# Designing a minibinder against a Pseudomonas Sel1 repeat protein

The target is a Sel1 repeat family protein from Pseudomonas, or possibly one domain of it. The site lies near its C-terminus, where a helical surface adjoins a loop and a short strand.

Target sequence: MEAGVSLELAELLSGHSLRTWWRRLARGQARRLPGNDTRGRARLALSSLWPCLPDAQEPLDAALLLAADQGNAQAQVELGQWLVLAGRSRSALALWEAAAKQGHAGAMQLLAMHHLPLLPCRAVMWLARAAEAGDPIGQAQFLALFPKGSIGLTPLK

Starting binder, 86 residues: MSKIEELFELLEELADYVDEGDKEKAEEVEREIKELIREMAEELEEAAEEGGEEAPVEIDPEQFTNPEPLTAAAYILIKAIKEFRQ

Co-folded model of the target and the binder:
């Protein structure tokens, strides 16, 4: 059976917008597989996506791509790391956000690190979520930004 | 929805408005966050008094006029509540 991916994932990986993918399908420049996936999304033939992927030092495993498209949080984190290496950091953030909303603390830490230079409020928000999920690395990162006493809290006796 | 979950949703809204540069909406959400923090801190204080203990922290949300320290104060309160409940 031929493997299919969502157009949303195709947009993240390829640099073609969702609208461009629909246009390519209509013009026969990409192939839609019969039926929809289990989430009701159109199925783009993986063979149509593969030539549009960025060149990267490491090959992309099709199984990782398919697992990420199906919502596996760890696969989304790993695919996002591949995208950073391929020069598509904004696409990586989208995958990490999807994983973080599923409770993946590693994704929350990656989001915090990437947002910190430009969007410090969002970075602190992601650190708080990671620490609330019980992640000791997130707790250590929070203390690096807000050492005890740095924000003026007064402990009760 | 628990107050901890509600607080995290408000913190995400705050980050959204700060990122967008919408100062008026960010200030509105900050007021909502401060009110929720005050309620949660009062509940923690009451629970500690019932158990014959002092509350582990006292937070005055009016001290935090910027989004990042306010977000940090919210997390410190959540941590104190969870450690108190164990």
């Amino acid at each position: 059976m031929e493997a299919g991916v969502s157009l949303e994932l195709a947009e993240l990986l390829s640099g073609h917008s969702l609208r461009t993918w629909w246009r390519r399908l209509a013009r026969g420049q990409a192939r839609r597989l019969p039926g929809n996936d289990t989430r009701g999304r159109a199925r783009l033939a993986l063979s149509s996506l593969w030539p549009c992927l960025p060149d990267a030092q490491e090959p992309l495993d099709a199984a990782l791509l398919l697992a990420a498209d199906q919502g596996n949080a760890q696969a989304q984190v790993e695919l996002g790391q591949w995208l950073v290496l391929a020069g598509r950091s904004r696409s990586a953030l989208a995958l990490w956000e999807a994983a973080a909303k599923q409770g993946h603390a590693g994704a929350m830490q990656l989001l915090a690190m990437h947002h910190l230079p430009l969007l410090p409020c969002r970075a602190v928000m992601w650190l708080a979520r990671a620490a609330e999920a019980g992640d000791p690395i997130g707790q250590a990162q929070f203390l690096a930004l807000f050492p005890k006493g740095s924000i003026g809290l007064t402990p009760l006796k | 929805m628990s107050k901890i979950e509600e607080l995290f949703e408000l913190l995400e809204e705050l980050a959204d408005y700060v990122d967008e540069g919408d100062k008026e909406k960010a200030e509105e959400v900050e007021r909502e966050i401060k009110e929720l923090i005050r309620e949660m801190a009062e509940e923690l204080e009451e629970a500690a008094e019932e158990g014959g203990e002092e509350a582990p922290v006292e937070i005055d949300p009016e001290q935090f006029t910027n989004p990042e320290p306010l977000t940090a104060a919210a997390y410190i309160l959540i941590k104190a509540i969870k450690e108190f409940r164990q």

The binder's first helix lies against target C121, R122, M125 and R129, while its third helix reaches from P120 across to F142, F146 and L153. A short binder strand sits beside target L153 and L156.

Every structure and binding effect here comes from computation, not measurement. Each variant is compared with the reference, the best design up to that point.

## Q63K/I76N

The Q63K/I76N variant is predicted to bind much more tightly than the starting design. Binder Q63 only grazes target G152, whereas K63 lies against I151 and G152 and hydrogen-bonds to the backbone of G149. In the third helix, I76 rests on target F142 and L153; N76 touches L153 and P155, and its amide bonds to the L153 backbone.

The binder strand also gains backbone hydrogen bonds, from E58 to target T154 and from D60 to G152. Satisfying this exposed target backbone plausibly explains the gain, though neither replacement can be credited alone. Both enter the reference.

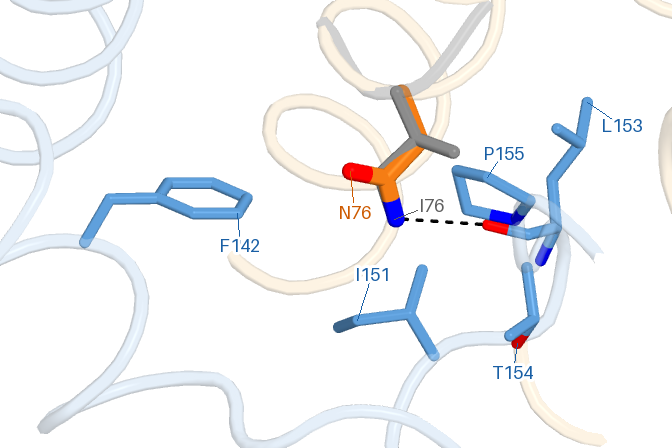
I76N beside target F142, L153 and P155, with the old side chain gray, the new one orange and target residues blue. Each close-up shows one of several predicted models, with close polar atoms joined by dashes; the discussion ignores those that don't recur across predictions.

## E58D/A73S

E58D/A73S comes out far behind in the prediction, with no reliable bound structure. In the reference, binder E58 pairs with target T154 and leans on L156, while A73 sits at the edge of I151 and L153. Aspartate shortens the first side chain and serine makes the second polar, but this variant cannot separate their effects.

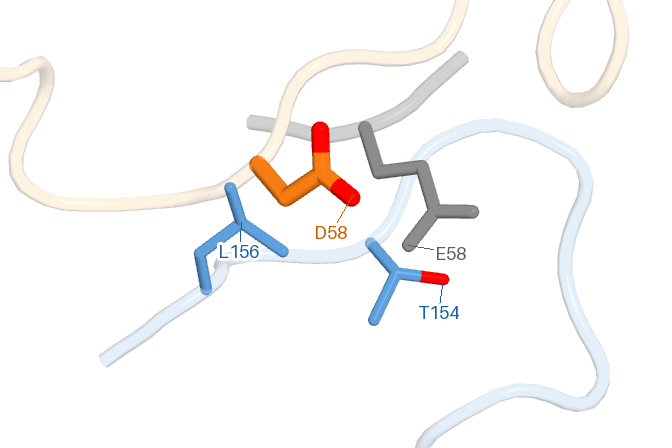
E58D near target T154 and L156, overlaid on the reference pose.

## L14D/L77I

With L14D/L77I, predicted binding is much weaker. Binder L14 normally covers target C121, and L77 meets L153; the variant cannot be placed with confidence. A charge at a hydrophobic contact could be costly, as could isoleucine's branching close to the helix backbone.

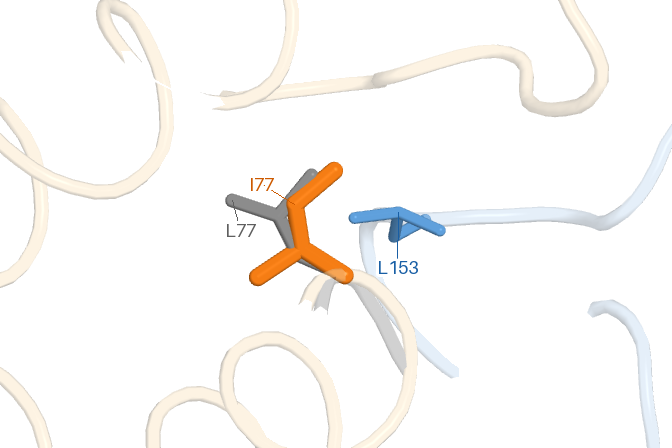
L77I next to target L153.

## L77Y

L77Y on its own falls far behind in the prediction. The leucine that fits against target L153 becomes a larger, rigid ring with a hydroxyl, and no convincing complex emerges. The likely lesson is that this position needs a particular shape as well as hydrophobicity.

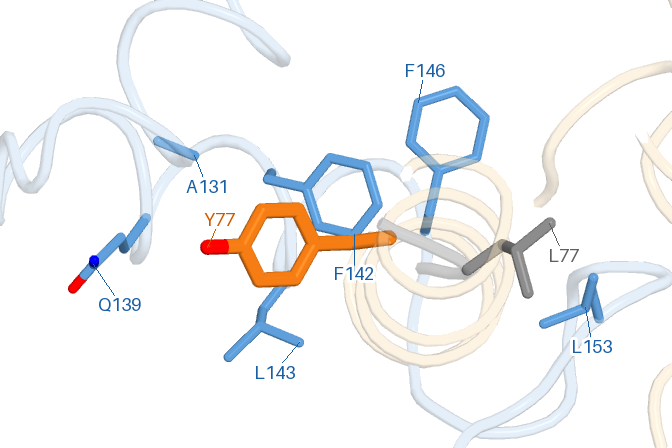
L77Y overlaid on the reference pose, among target F142, L143, F146 and L153.

## A73S

The single replacement A73S is predicted to bind far more weakly. Binder A73 makes only glancing contact with target I151 and L153, so the contacts do not explain why the serine variant lacks a dependable pose. In this background, A73S is enough to reproduce the setback of E58D/A73S, leaving the effect of E58D unresolved.

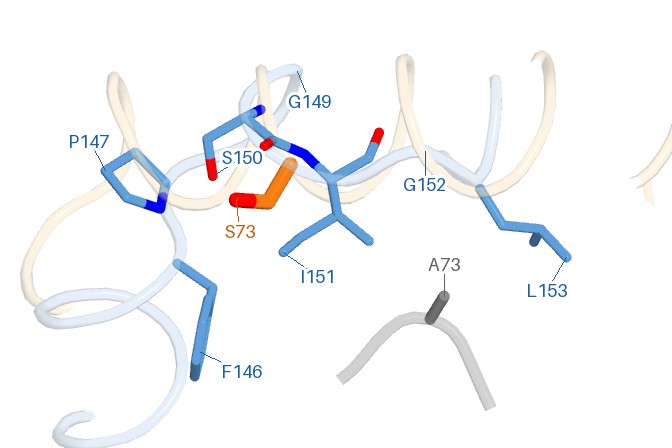
A73S overlaid on the reference pose, near target I151, G152 and L153.

## P69D

P69D comes out ahead in the prediction. Binder P69 brushes target F146 and I151, whereas D69 settles against I151. Elsewhere, binder F8 regains contact with A128 and K82 lies against E132. No salt bridge to the aspartate appears, so the benefit may come from closer seating, or from aspartate's suitability near a helix's positively polarized N-terminal end. D69 is carried forward.

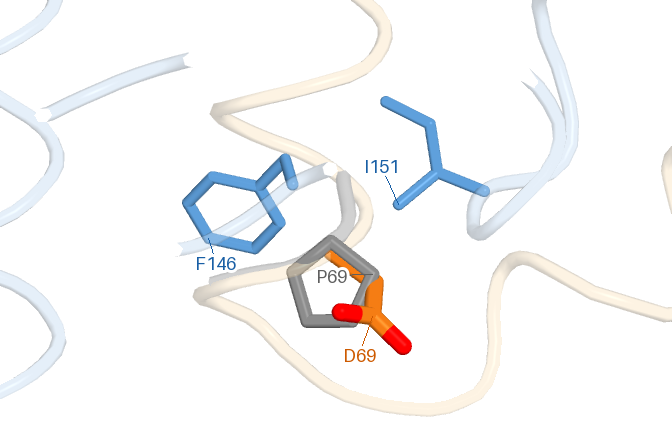
P69D beside target F146 and I151.

## E9L

E9L leaves predicted binding essentially unchanged. Binder E9 only just reaches target R129, and leucine finds no lasting partner. A hydrophobic side chain presumably offers little where there is nothing to bury it against, and the reference keeps E9.

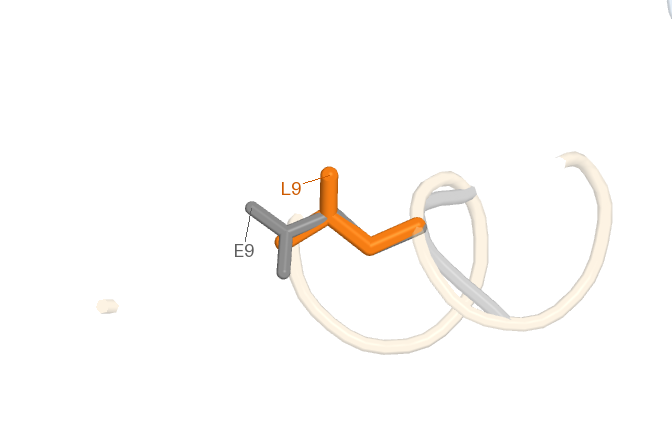
E9L, with no target residue close enough to be drawn.

## L14N/D19G/K63Y

The L14N/D19G/K63Y variant is predicted to bind more weakly. Binder N14 gives up leucine's contact with target C121. G19 has no side chain to maintain the salt bridge to R122 and scarcely reaches L119. Y63 loses the lysine's hold on G149, I151 and G152, and the backbone bonds from binder E58 and D60 also disappear. With losses in both regions of the site, no single replacement can be blamed.

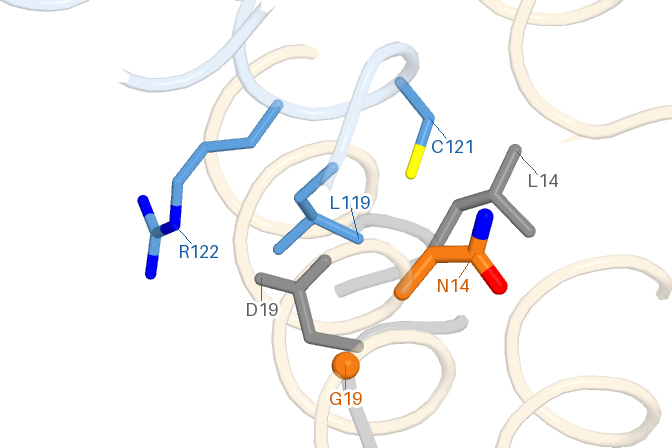
D19G and L14N facing target L119, C121 and R122.

## L11M/A73S/A80S

For L11M/A73S/A80S, the prediction is tighter binding. Binder M11 remains peripheral, near target M125 and now A128, and S80 skims P155 much as alanine does. The clearest change is at S73, which presses against target L153 and hydrogen-bonds to the backbone of G152 and L153.

A small hydroxyl suits exposed backbone, yet A73S alone fared very poorly in the earlier prediction. Its effect seems to depend on context, which now includes D69, M11 and S80; which of them matters is unknown. All three new replacements join the reference.

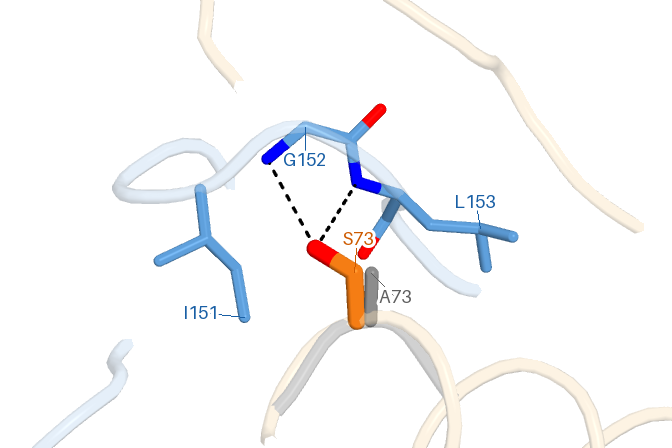
A73S alongside target I151, G152 and L153.

## A15P

A15P comes out about level in the prediction. Binder A15 touches target C121 and R122, and proline keeps these while adding M125. However, binder F8 loses its packing on A128 and R129, and D19 its close fit against R122. Proline tends to distort helices, which may offset the added contact. Alanine stays.

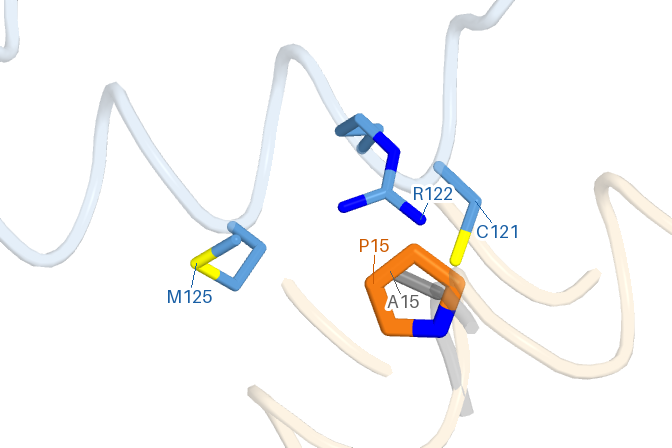
A15P against target C121, R122 and M125.

## E58L/D69A

Predicted binding weakens with E58L/D69A. Binder L58 retains neither the backbone bond to target T154 nor the contact with L156, and A69 only grazes I151, where aspartate fits closely. Leucine has the same backbone groups as glutamate, so the lost bond suggests that the strand shifts. Either replacement could contribute, and neither is kept.

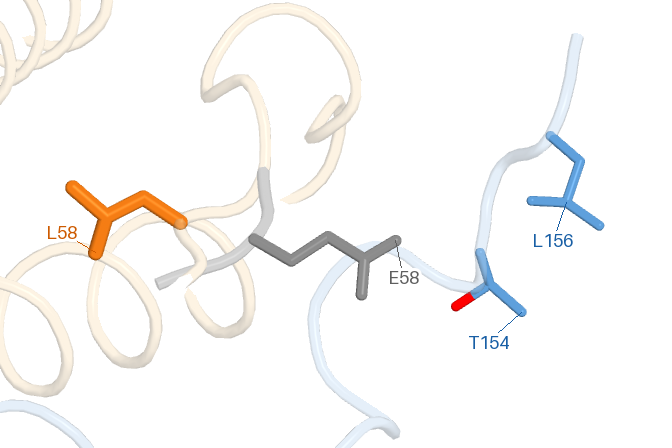
E58L near target T154 and L156.

## F8W/E68M

F8W/E68M comes out behind in the prediction. Binder W8 covers the same target residues as phenylalanine: A128, R129 and E132. M68 keeps glutamate's contacts with P120 and V124 and adds C121. Elsewhere, binder E12 gains a salt bridge to R122 and Y75 a bond to the E132 backbone, while A15 leaves C121 and D19 fits less closely against R122. These mixed changes do not clearly explain the outcome.

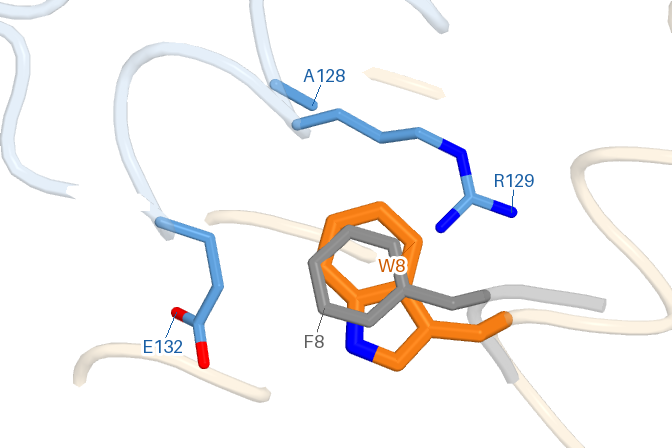
F8W over target A128, R129 and E132.

## P56T/L77K

P56T/L77K is predicted to bind much more weakly, and its placement is uncertain. In the reference, binder P56 makes a backbone hydrogen bond with target L156, and L77 lies against L153. Threonine may loosen the approach to the strand, while lysine brings charge to a hydrophobic contact. The latter fits the earlier setbacks at position 77, although P56T may share responsibility.

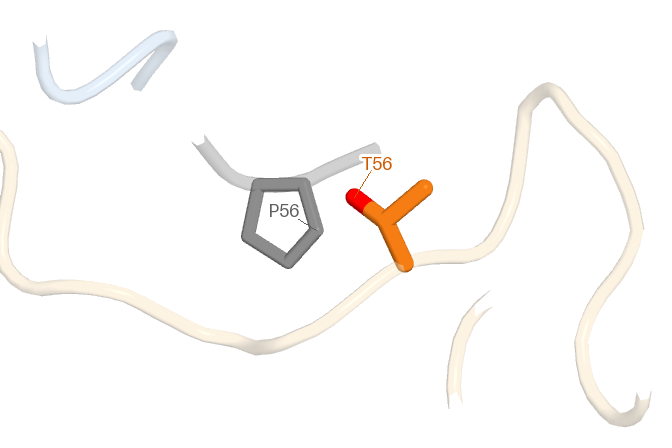
P56T overlaid on the reference pose, with no target residue near enough to show.

## N76W

N76W makes no appreciable difference to predicted binding. Binder N76 touches target F142 and P155 and bonds to the L153 backbone. Tryptophan keeps F142 and P155, reaches L143, K148 and I151, and bonds to the F146 backbone instead. There is evidently room for a large ring, but its extra burial may only compensate for the lost bond to the strand. The reference retains asparagine.

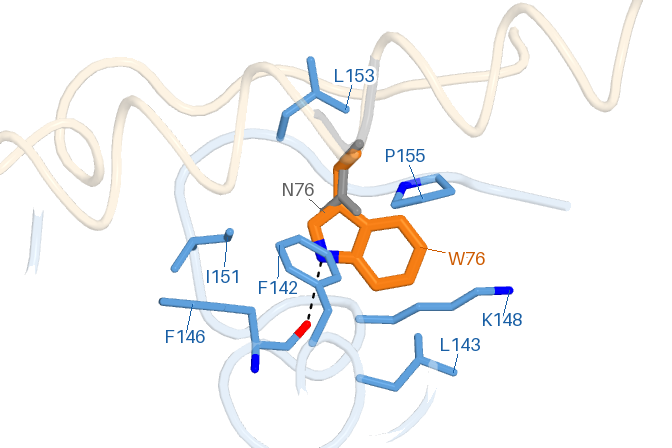
N76W among target F142, L143, F146, I151 and P155.

## E58D/K63S/K82A

The prediction puts E58D/K63S/K82A behind the reference. Binder D58 loses the pairing with target T154 and the contact with L156. S63 is apparently too short to reach G149 as lysine does, and A82 cannot form the salt bridge to E132. Binder D60 and S73 also lose their bonds to G152. The strand region seems to loosen, though the lost charge pair could matter too.

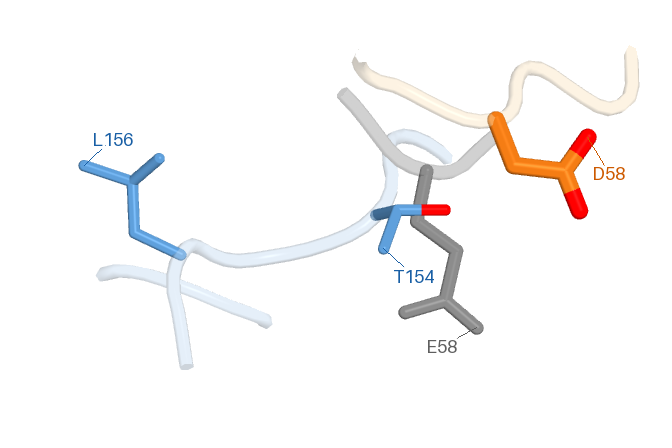
E58D beside target T154 and L156.

## S80G

S80G is predicted to bind more weakly. Binder S80 has only a faint contact with target P155, and glycine has no stable contact at all. So small a loss hardly explains the result; glycine's flexibility may destabilize the helix that presents N76 and L77. Serine remains.

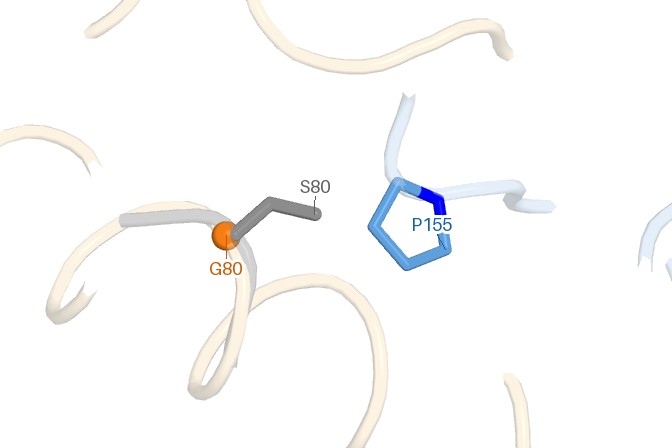
S80G near target P155.

## I59P

With I59P, the design drops far behind in the prediction and has no trustworthy bound arrangement. Binder I59 lies against target L153, between E58 and D60, which both pair with the target backbone. Proline removes a backbone NH and restricts the chain's geometry, so it probably disrupts the strand as well as the hydrophobic contact.

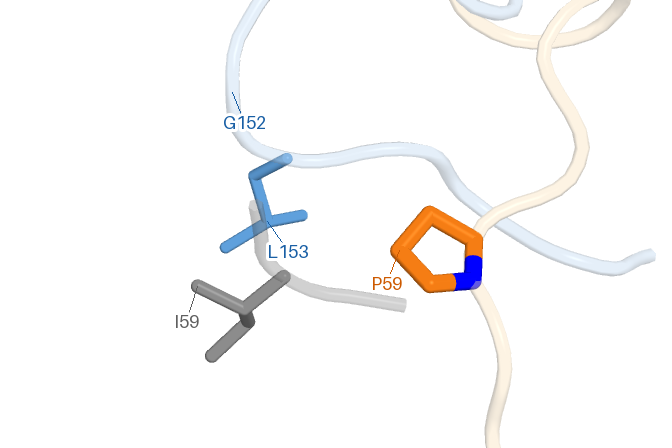
I59P overlaid on the reference pose, next to target G152 and L153.

## The resulting design

The best design overall is the L11M/A73S/A80S variant, which also carries Q63K, I76N and P69D. It is predicted to bind much more tightly than the start, with a confidently modelled interface.

Final sequence: MSKIEELFELMEELADYVDEGDKEKAEEVEREIKELIREMAEELEEAAEEGGEEAPVEIDPEKFTNPEDLTASAYNLIKSIKEFRQ

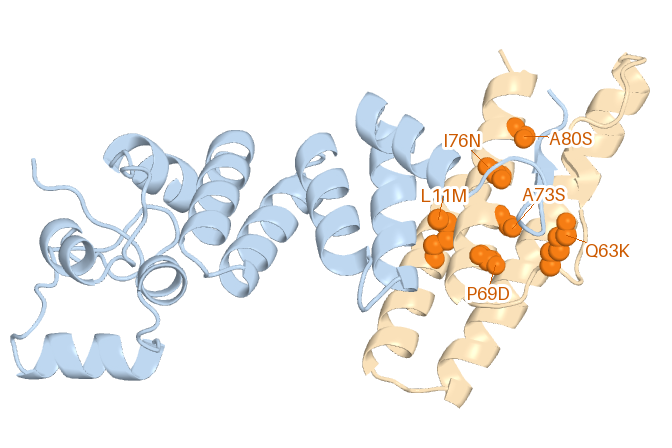
The final complex, with the target pale blue, the binder pale orange and the side chains that differ from the start as orange spheres.

## What this target wants from a binder

The predictions favor a binder that satisfies the exposed backbone of the target's C-terminal loop and strand. Binder P56, E58 and D60 pair with target L156, T154 and G152, while the long K63 reaches G149 and the polar S73 and N76 bond to the backbone around L153. Serine at 73 succeeds only in the company of other replacements, and tryptophan does about as well as asparagine at 76. Hydrophobic I59 and L77 enclose target L153, and aspartate is preferred to proline at 69, beside I151.

On the target's helices, the favored design keeps aromatic F8 and Y75 near A128, small A72 against F142 and F146, and hydrophobic L14 and V18 on C121. Binder E12 pairs with target R129, D16 and D19 with R122, and K82 with E132. Most of these positions are untested or changed only in combination, so their individual worth is uncertain.

The predictions argue against proline at 59, glycine at 80 and the tested substitutes for leucine at 77, most clearly tyrosine. Combinations that disturb strand pairing or remove salt bridges also fare poorly, and added bulk or hydrophobicity alone brings no predicted gain.